Nanobody variants against a Marinococcus cupin domain

An asparagine whose hydrogen bonds reach each of the starting nanobody's binding loops marks this site on a cupin type-2 domain-containing protein from Marinococcus. Near it lie an acidic loop, a tyrosine and a proline.

Target sequence: MKIQSLTQLAPFSGDRMAKEIVFKKNNCKAVVFNFSPGQSLPLHDHPFTQTFALVASGEGLCYTEDENFPIKEGDLIQCGPAEKIGFENNSSSNLSVYVTLVYIEEN

Starting nanobody: QVQLVESGGGLVQAGGSLRLSCAASGITVGFYVMAWYRQDPGKQRALVARIVALNPPKYDDSVKGRFTISRDNAKNTVHLQMNSLKPEDTAVYYCNAYNGRSKEDYWGQGTQVTVSS

Predicted structure:
Amino acid sequence: MKIQSLTQLAPFSGDRMAKEIVFKKNNCKAVVFNFSPGQSLPLHDHPFTQTFALVASGEGLCYTEDENFPIKEGDLIQCGPAEKIGFENNSSSNLSVYVTLVYIEEN
Amino acid sequence: QVQLVESGGGLVQAGGSLRLSCAASGITVGFYVMAWYRQDPGKQRALVARIVALNPPKYDDSVKGRFTISRDNAKNTVHLQMNSLKPEDTAVYYCNAYNGRSKEDYWGQGTQVTVSS
Repeated sequence: MKIQSLTQLAPFSGDRMAKEIVFKKNNCKAVVFNFSPGQSLPLHDHPFTQTFALVASGEGLCYTEDENFPIKEGDLIQCGPAEKIGFENNSSSNLSVYVTLVYIEEN
Repeated sequence: QVQLVESGGGLVQAGGSLRLSCAASGITVGFYVMAWYRQDPGKQRALVARIVALNPPKYDDSVKGRFTISRDNAKNTVHLQMNSLKPEDTAVYYCNAYNGRSKEDYWGQGTQVTVSS
């Protein structure tokens, strides 16, 4: 059993959004992304991977190839393998997003 | 109250340029998919250009290389730079804002662009 605190992980950086792997086990990876104002994670996908995200604190924008989705603390997001997703902190405060990646093996 | 106000349309000679502007109030353009549509008489509105967050802009094939959509978040405006204009570009141009979460869909009143030979 492992316990981690999001508030004690990956400090907010002035140059780039901060990324830290919180847990990695088998086909699962948990990651935290910390965005200072104006920072972003560009549009990307994860082949064969289900993505589950929680906006742990702050507010900002989640976007796809075709749509913008304003997000705030407490929002839950699910994204499938073929779906591209990006994040932008277009607010004046820090944004923290906790993400679980579940690798789905095709038979 | 949400308002989208287009400006910059008018009459121009073929080969000329126009810059359309869309001033938004009641929304923040950065949270919306911002687009320009055109409408010909008796037809449905057709997409001309679209900007989604930090993605590269998307264009109708007929305007690629001639038109450029841009967004100024600080001024809360969206622009369409229209270069190398052709008579077939003649239409009413509409600014559109769409939000994927609320499904809200806002339109301006349109601005006429007329391109003469």

That asparagine is the target's N68, on a strand that continues to P70, and the acidic loop, E65 to E67, follows shortly after Y63. Both chains are numbered sequentially, without an antibody numbering scheme. The structures and all effects on binding were computed, so they are plausible estimates rather than measurements. Each variant was made from, and compared with, the best design so far, called the template.

The first variant combined V33N in CDR1 with L54H and N55T in CDR2. V33 had rested against the target's E67 and N68, and L54 against its E88, while N55 had touched target Y63 and hydrogen-bonded to the backbone of T64 and E65. The modelled interaction became much weaker. No reliable binding pose emerged, possibly because two hydrophobic contact residues had turned polar together.

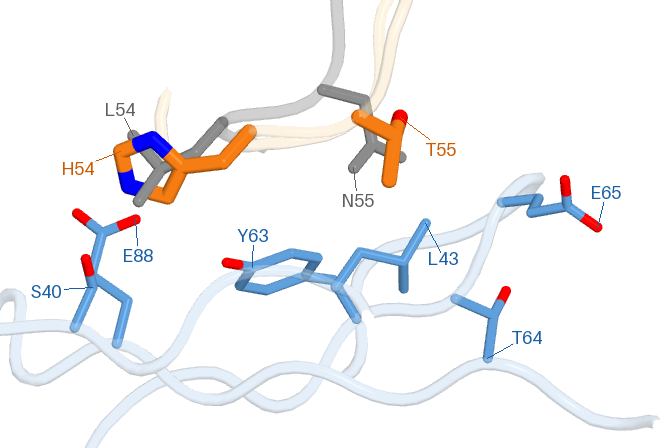
N55T and L54H near target Y63, T64, E65 and E88, with old side chains in gray, new ones in orange and target residues in blue. In every panel, a dashed line is a polar contact in that particular model; only those that persist from model to model count as bonds in the text.

N55L and K58N in CDR2 came with G100R in CDR3. N55 had bonded to the target's loop backbone, K58 had formed salt bridges with target E65 and D66, and G100 had paired backbone to backbone with target N68. This was a far poorer predicted binder, with no dependable placement. Leucine cannot make side-chain hydrogen bonds, asparagine lacks lysine's charge and arginine may crowd a close backbone approach, so any of them could have contributed.

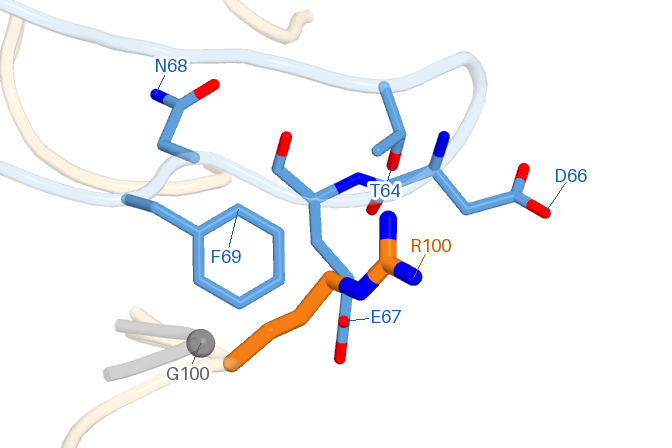
G100R, overlaid on the template's pose, near target E67, N68 and F69.

Next came G30D and V33P in CDR1, with L54A. G30 had only grazed the target's L61, N68 and N90, while V33 had met its E67 and N68, and L54 its E88. Predicted binding fell sharply, and the pose was uncertain. Plausible causes include an added negative charge near an acidic surface, a proline constraining the backbone and lost bulk at position 54.

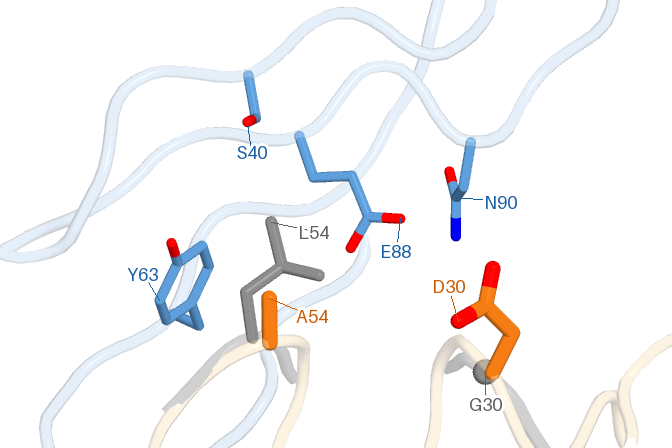
L54A and G30D, overlaid on the template's pose, with target Y63, E88 and N90.

V33T was then made alone, replacing the valine against target E67 and N68 with a polar residue of similar shape. The modelled interaction got weaker. Threonine hydrogen-bonded to the N68 backbone but gave up the valine's packing, which here was apparently worth more than the new bond.

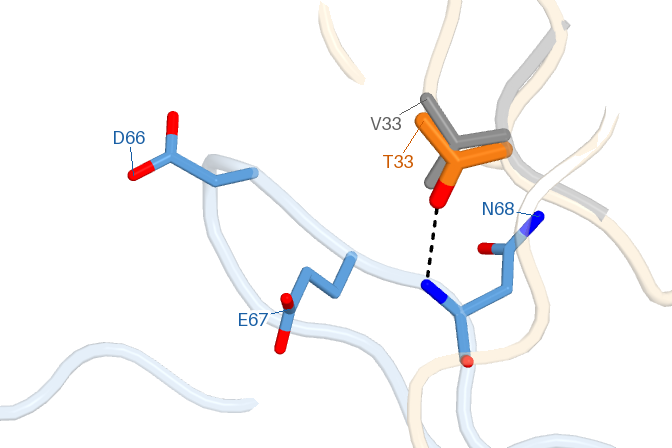
V33T beside target D66, E67 and N68.

L54I altered the CDR2 leucine that had leaned on target E88. The variant was a better predicted binder and became the template. Isoleucine kept E88 and also reached target Y63. Branching closer to the backbone probably placed its hydrocarbon where the tyrosine ring could meet it, without adding volume.

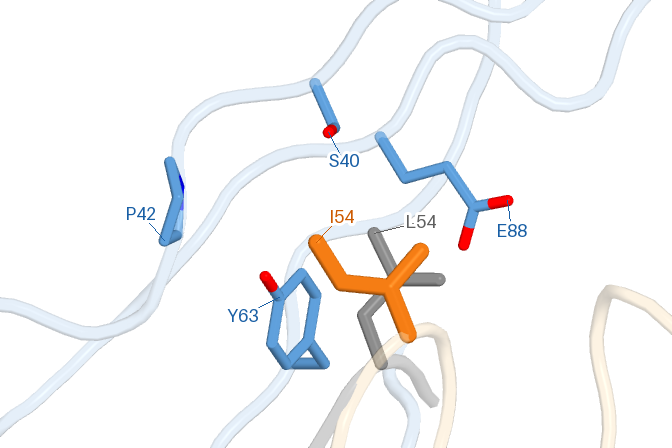
L54I among target S40, P42, Y63 and E88.

V52A in CDR2 was paired with R101H in CDR3. V52 had lain against target D66 and E67. R101 had covered target F69 and P70, bonded to the P70 backbone and formed a salt bridge with D75, despite the target's positive K72 nearby. The modelled interaction was much weaker, and the nanobody could not be placed with confidence. Alanine offers less packing surface, and the shorter, mostly neutral histidine would probably lose the salt bridge.

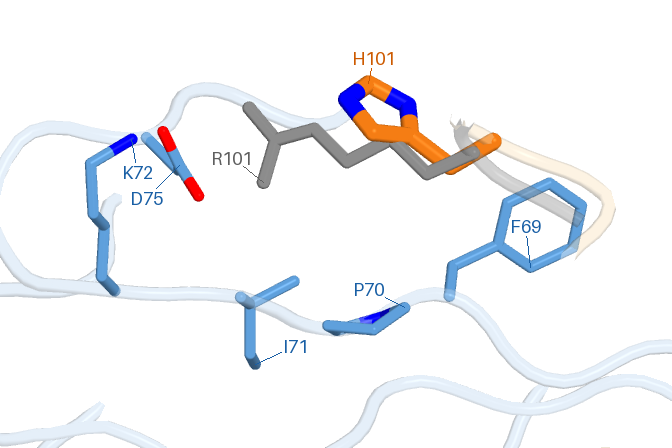
R101H, overlaid on the template's pose, near target F69, P70, K72 and D75.

Another variant joined F31W to V33T in CDR1. In the template, F31 touched target G60, P70 and N90, and V33 touched target E67 and N68. The modelled interaction got stronger, and both changes were carried forward. Tryptophan kept the phenylalanine's partners and spread onto target E59 and L61, while T33 again bonded to the N68 backbone. Elsewhere, the binder's V52 gained contact with Y63 and its N55 lost the bond to E65. Since V33T alone had been unfavorable on an earlier template, the broader ring is the likelier source of the gain, though F31W was never isolated.

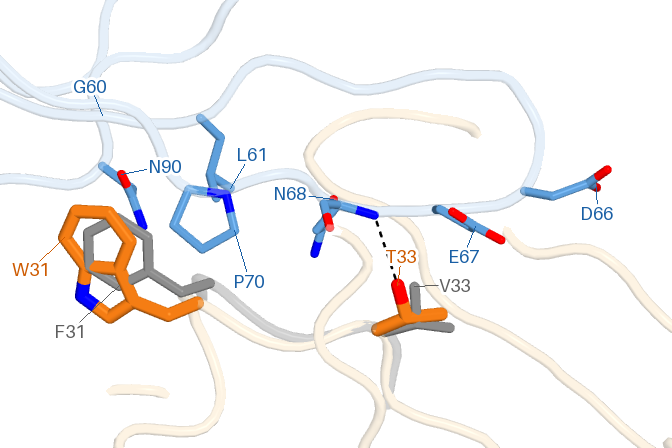
F31W and V33T with target G60, L61, E67, N68, P70 and N90.

V52K put a lysine where valine had nestled against target Y63, D66 and E67. The result was a far poorer predicted binder with no trustworthy pose. Although a positive charge might seem suited to an acidic loop, this position probably needs a compact side chain that fits closely against it.

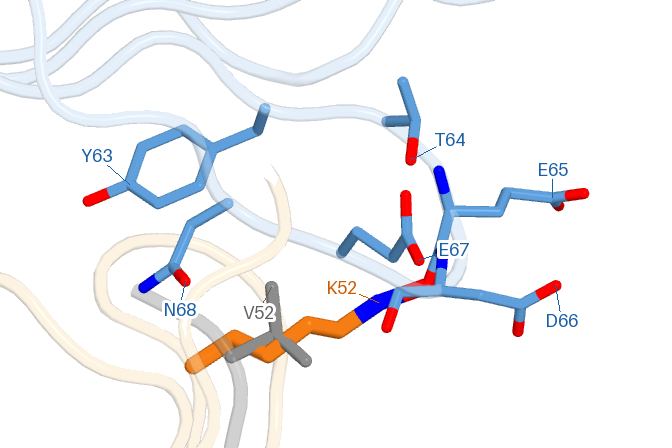
V52K beside target Y63, D66, E67 and N68.

G30T added a side chain to the CDR1 glycine whose backbone now hydrogen-bonded to target N90. Predicted binding was essentially unchanged, and the template kept its glycine. Threonine made the same bond, suggesting that the backbone did the work here.

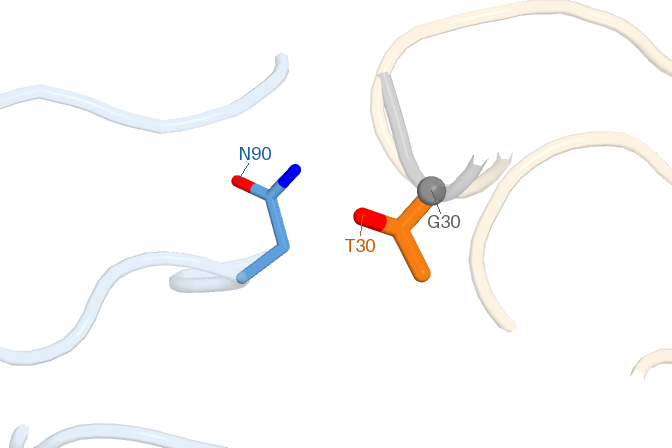
G30T next to target N90.

W31Y, A53T and N55Q were introduced together. W31 had spanned the target patch from E59 through L61 to P70 and N90. In CDR2, A53 and N55 had both touched target Y63, with the A53 backbone bonded to target N68 and N55 to the T64 backbone. The modelled interaction weakened greatly, leaving no clear pose to inspect. A smaller ring at 31 or crowding by larger residues beside Y63 could have been responsible.

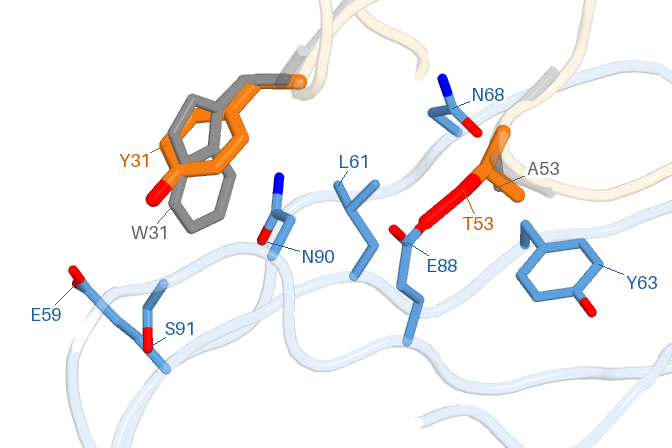
W31Y and A53T with target L61, Y63, N68, E88 and N90.

A53V and N55V placed valines at those same CDR2 positions against target Y63. This too was a much poorer predicted binder, and its placement was unresolved. Valine cannot reproduce the side-chain bond from N55 to target T64, and a branched residue may fit badly at 53.

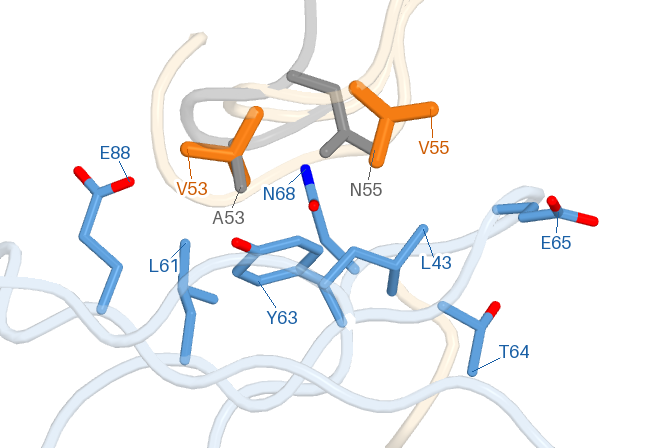
A53V and N55V around target Y63, T64, N68 and E88.

The reversions W31F and T33V were combined with A53G. W31 had covered the patch around target L61 and P70, T33 had bonded to the target's N68 backbone, and A53 had contacted target Y63 and N68. The modelled interaction stayed about level, so the template was retained. F31 lost E59 and L61, V33 regained its packing, and G53 kept the N68 bond but left Y63, as did the binder's V52. Meanwhile I54 reached target P42, and K103 in CDR3 formed a salt bridge with target E67. These gains may have offset the losses.

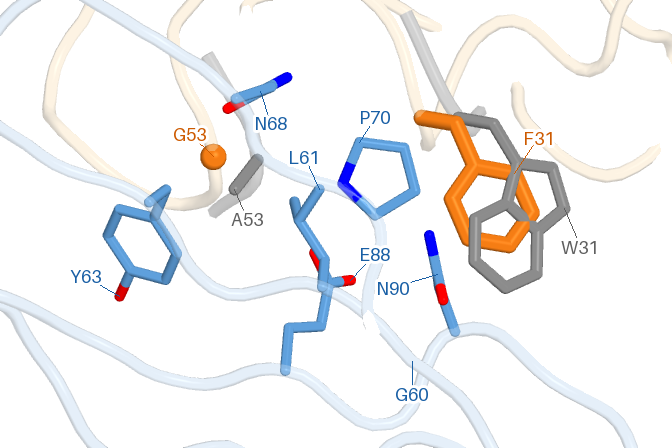
W31F and A53G with target G60, L61, Y63, N68, P70 and N90.

W31L, V52Q and N99W changed one residue in each loop. W31 had lain across the target's L61 and P70 patch, V52 against its Y63, D66 and E67, and N99 against its P70. Predicted binding dropped steeply, and no convincing complex formed. Losing the broad ring and the compact valine may both have hurt, but neither effect can be separated from the added bulk at 99.

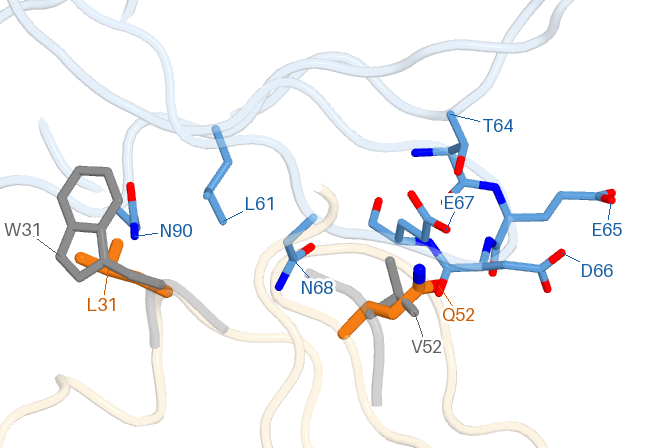
W31L and V52Q, overlaid on the template's pose, near target L61, D66, E67 and N90.

Y32T in CDR1 accompanied N55D. The Y32 backbone had bonded to target N68, and N55 had met target Y63 and the T64 backbone. The variant was a far poorer predicted binder, without a settled pose. Aspartate lacks asparagine's hydrogen-bond donor and would bring negative charge toward the acidic loop, while the tyrosine may have supported the shape of CDR1.

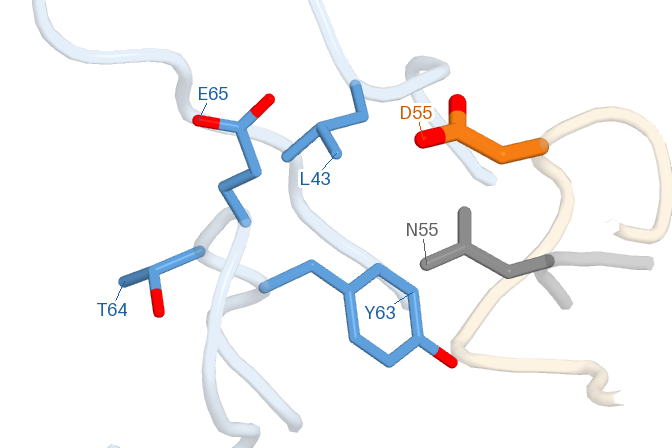
N55D near target L43, Y63, T64 and E65.

A53S was tried with Y98R and N99H in CDR3. A53 had contacted target Y63 and N68, Y98 had rested on target E67, and N99 on target P70. The modelled interaction strengthened, and all three changes entered the template. Serine preserved the alanine's contacts and added a hydrogen bond to target E88. R98 formed a salt bridge with E67, as did the binder's K103, and H99 remained on P70. A small hydroxyl-bearing residue and a positive charge both plausibly suit these glutamates, although no single change can be credited.

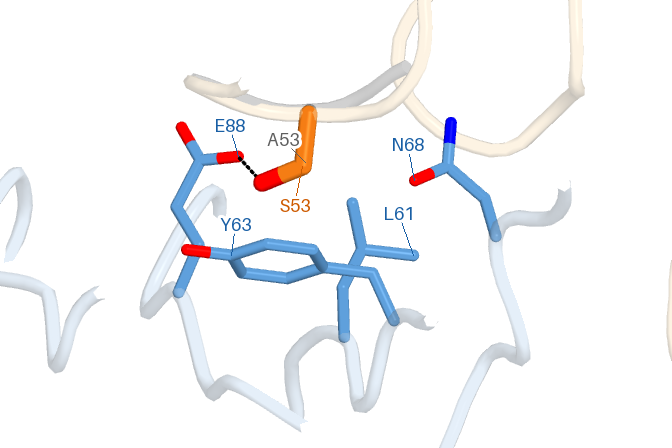
A53S among target L61, Y63, N68 and E88.

W31V and I54F shrank one hydrophobic residue and enlarged another. In this template, W31 covered target E59, G60, L61, P70, N90 and S91, and I54 met target S40, P42, Y63 and E88. The modelled interaction became far weaker. V31 retained only P70, F54 retained only S40 and E88, and the binder's G30 lost its bond to N90. Valine was probably too small for its patch, while phenylalanine seemed ill-shaped for the surface by P42 and Y63.

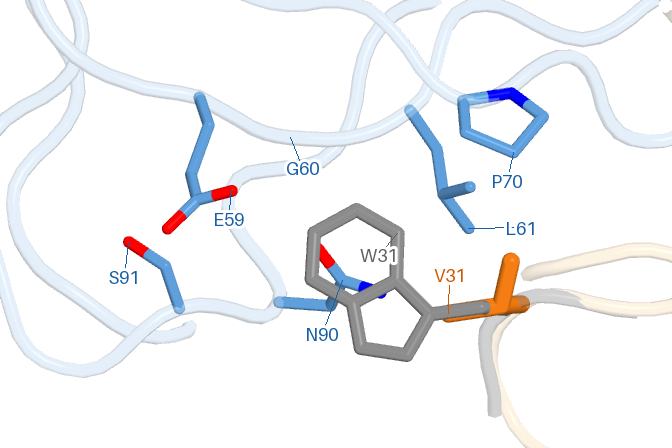
W31V facing target E59, G60, L61, P70, N90 and S91.

W31F and I54L restored the starting residues at the same positions, where tryptophan had covered the target's L61 and P70 patch and isoleucine its Y63 and E88 patch. This gave a poorer predicted binder. F31 held only P70 and N90, and L54 only E88. Reduced packing is the likely reason, in keeping with the earlier gain from L54I alone.

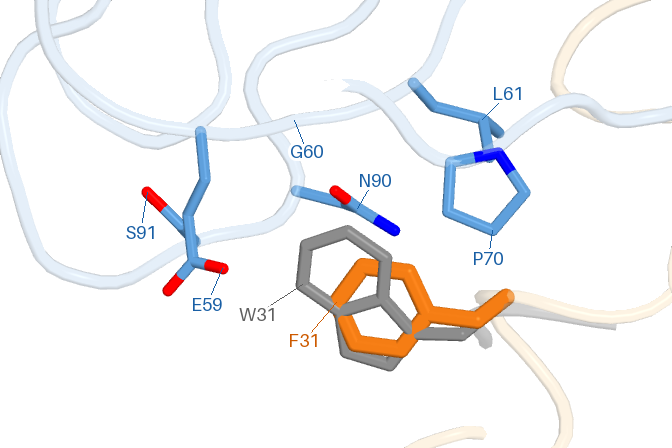
W31F facing target E59, G60, L61, P70, N90 and S91.

K58M removed the charge from the CDR2 lysine that formed a salt bridge with target D66. The modelled interaction was about as strong as before, and the lysine stayed in the template. Methionine hardly reached D66, so the bridge seems to have contributed little, perhaps because the binder's R50 also paired with that aspartate.

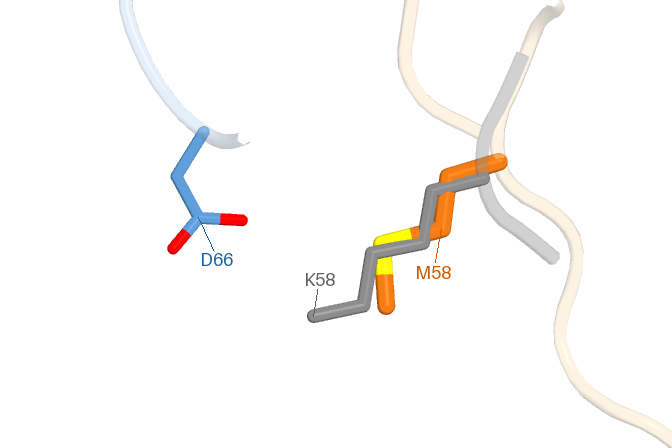
K58M beside target D66.

The best design overall carried F31W, V33T, A53S, L54I, Y98R and N99H. It was a far better predicted binder than the starting nanobody, and its interface was modelled with confidence.

Final nanobody: QVQLVESGGGLVQAGGSLRLSCAASGITVGWYTMAWYRQDPGKQRALVARIVSINPPKYDDSVKGRFTISRDNAKNTVHLQMNSLKPEDTAVYYCNARHGRSKEDYWGQGTQVTVSS

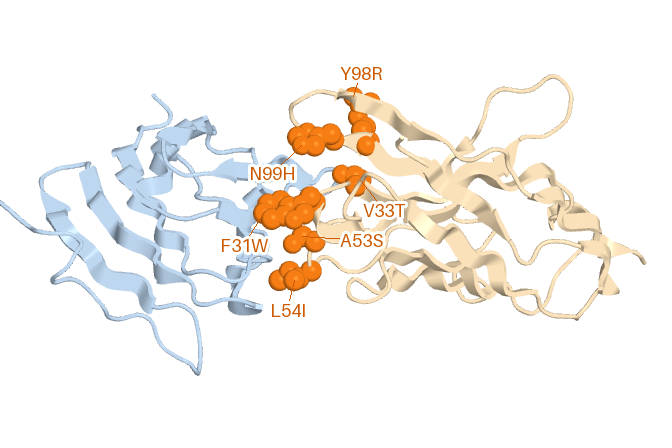
The whole final complex, with the target in pale blue, the binder in pale orange and side chains that differ from the start as orange spheres.

The predictions favor a binder that holds target N68 through the backbones of positions 32, 53 and 100 and packs closely on either side. At binder position 31 they favor a broad aromatic ring, preferably tryptophan, over target L61, P70 and N90, although phenylalanine kept pace in one combination. Around target Y63 they favor valine at 52, a small residue at 53, where serine can bond to target E88, and isoleucine at 54. Asparagine at 55 is worth keeping for its bond to the target's T64 backbone: every variant replacing it fared much worse, though always with other changes present.

In the best model, the binder's R50 met target D66, its R98 and K103 met E67, and its R101 met D75 while covering F69 and P70. Binder positions 30 and 58 each tolerated a substitution, and threonine at 33 showed no benefit of its own. The predictions argue against lysine at 52 despite the nearby acids and, less certainly because the changes came in groups, against aliphatic residues at 31, branched residues at 53 and an aromatic ring at 54.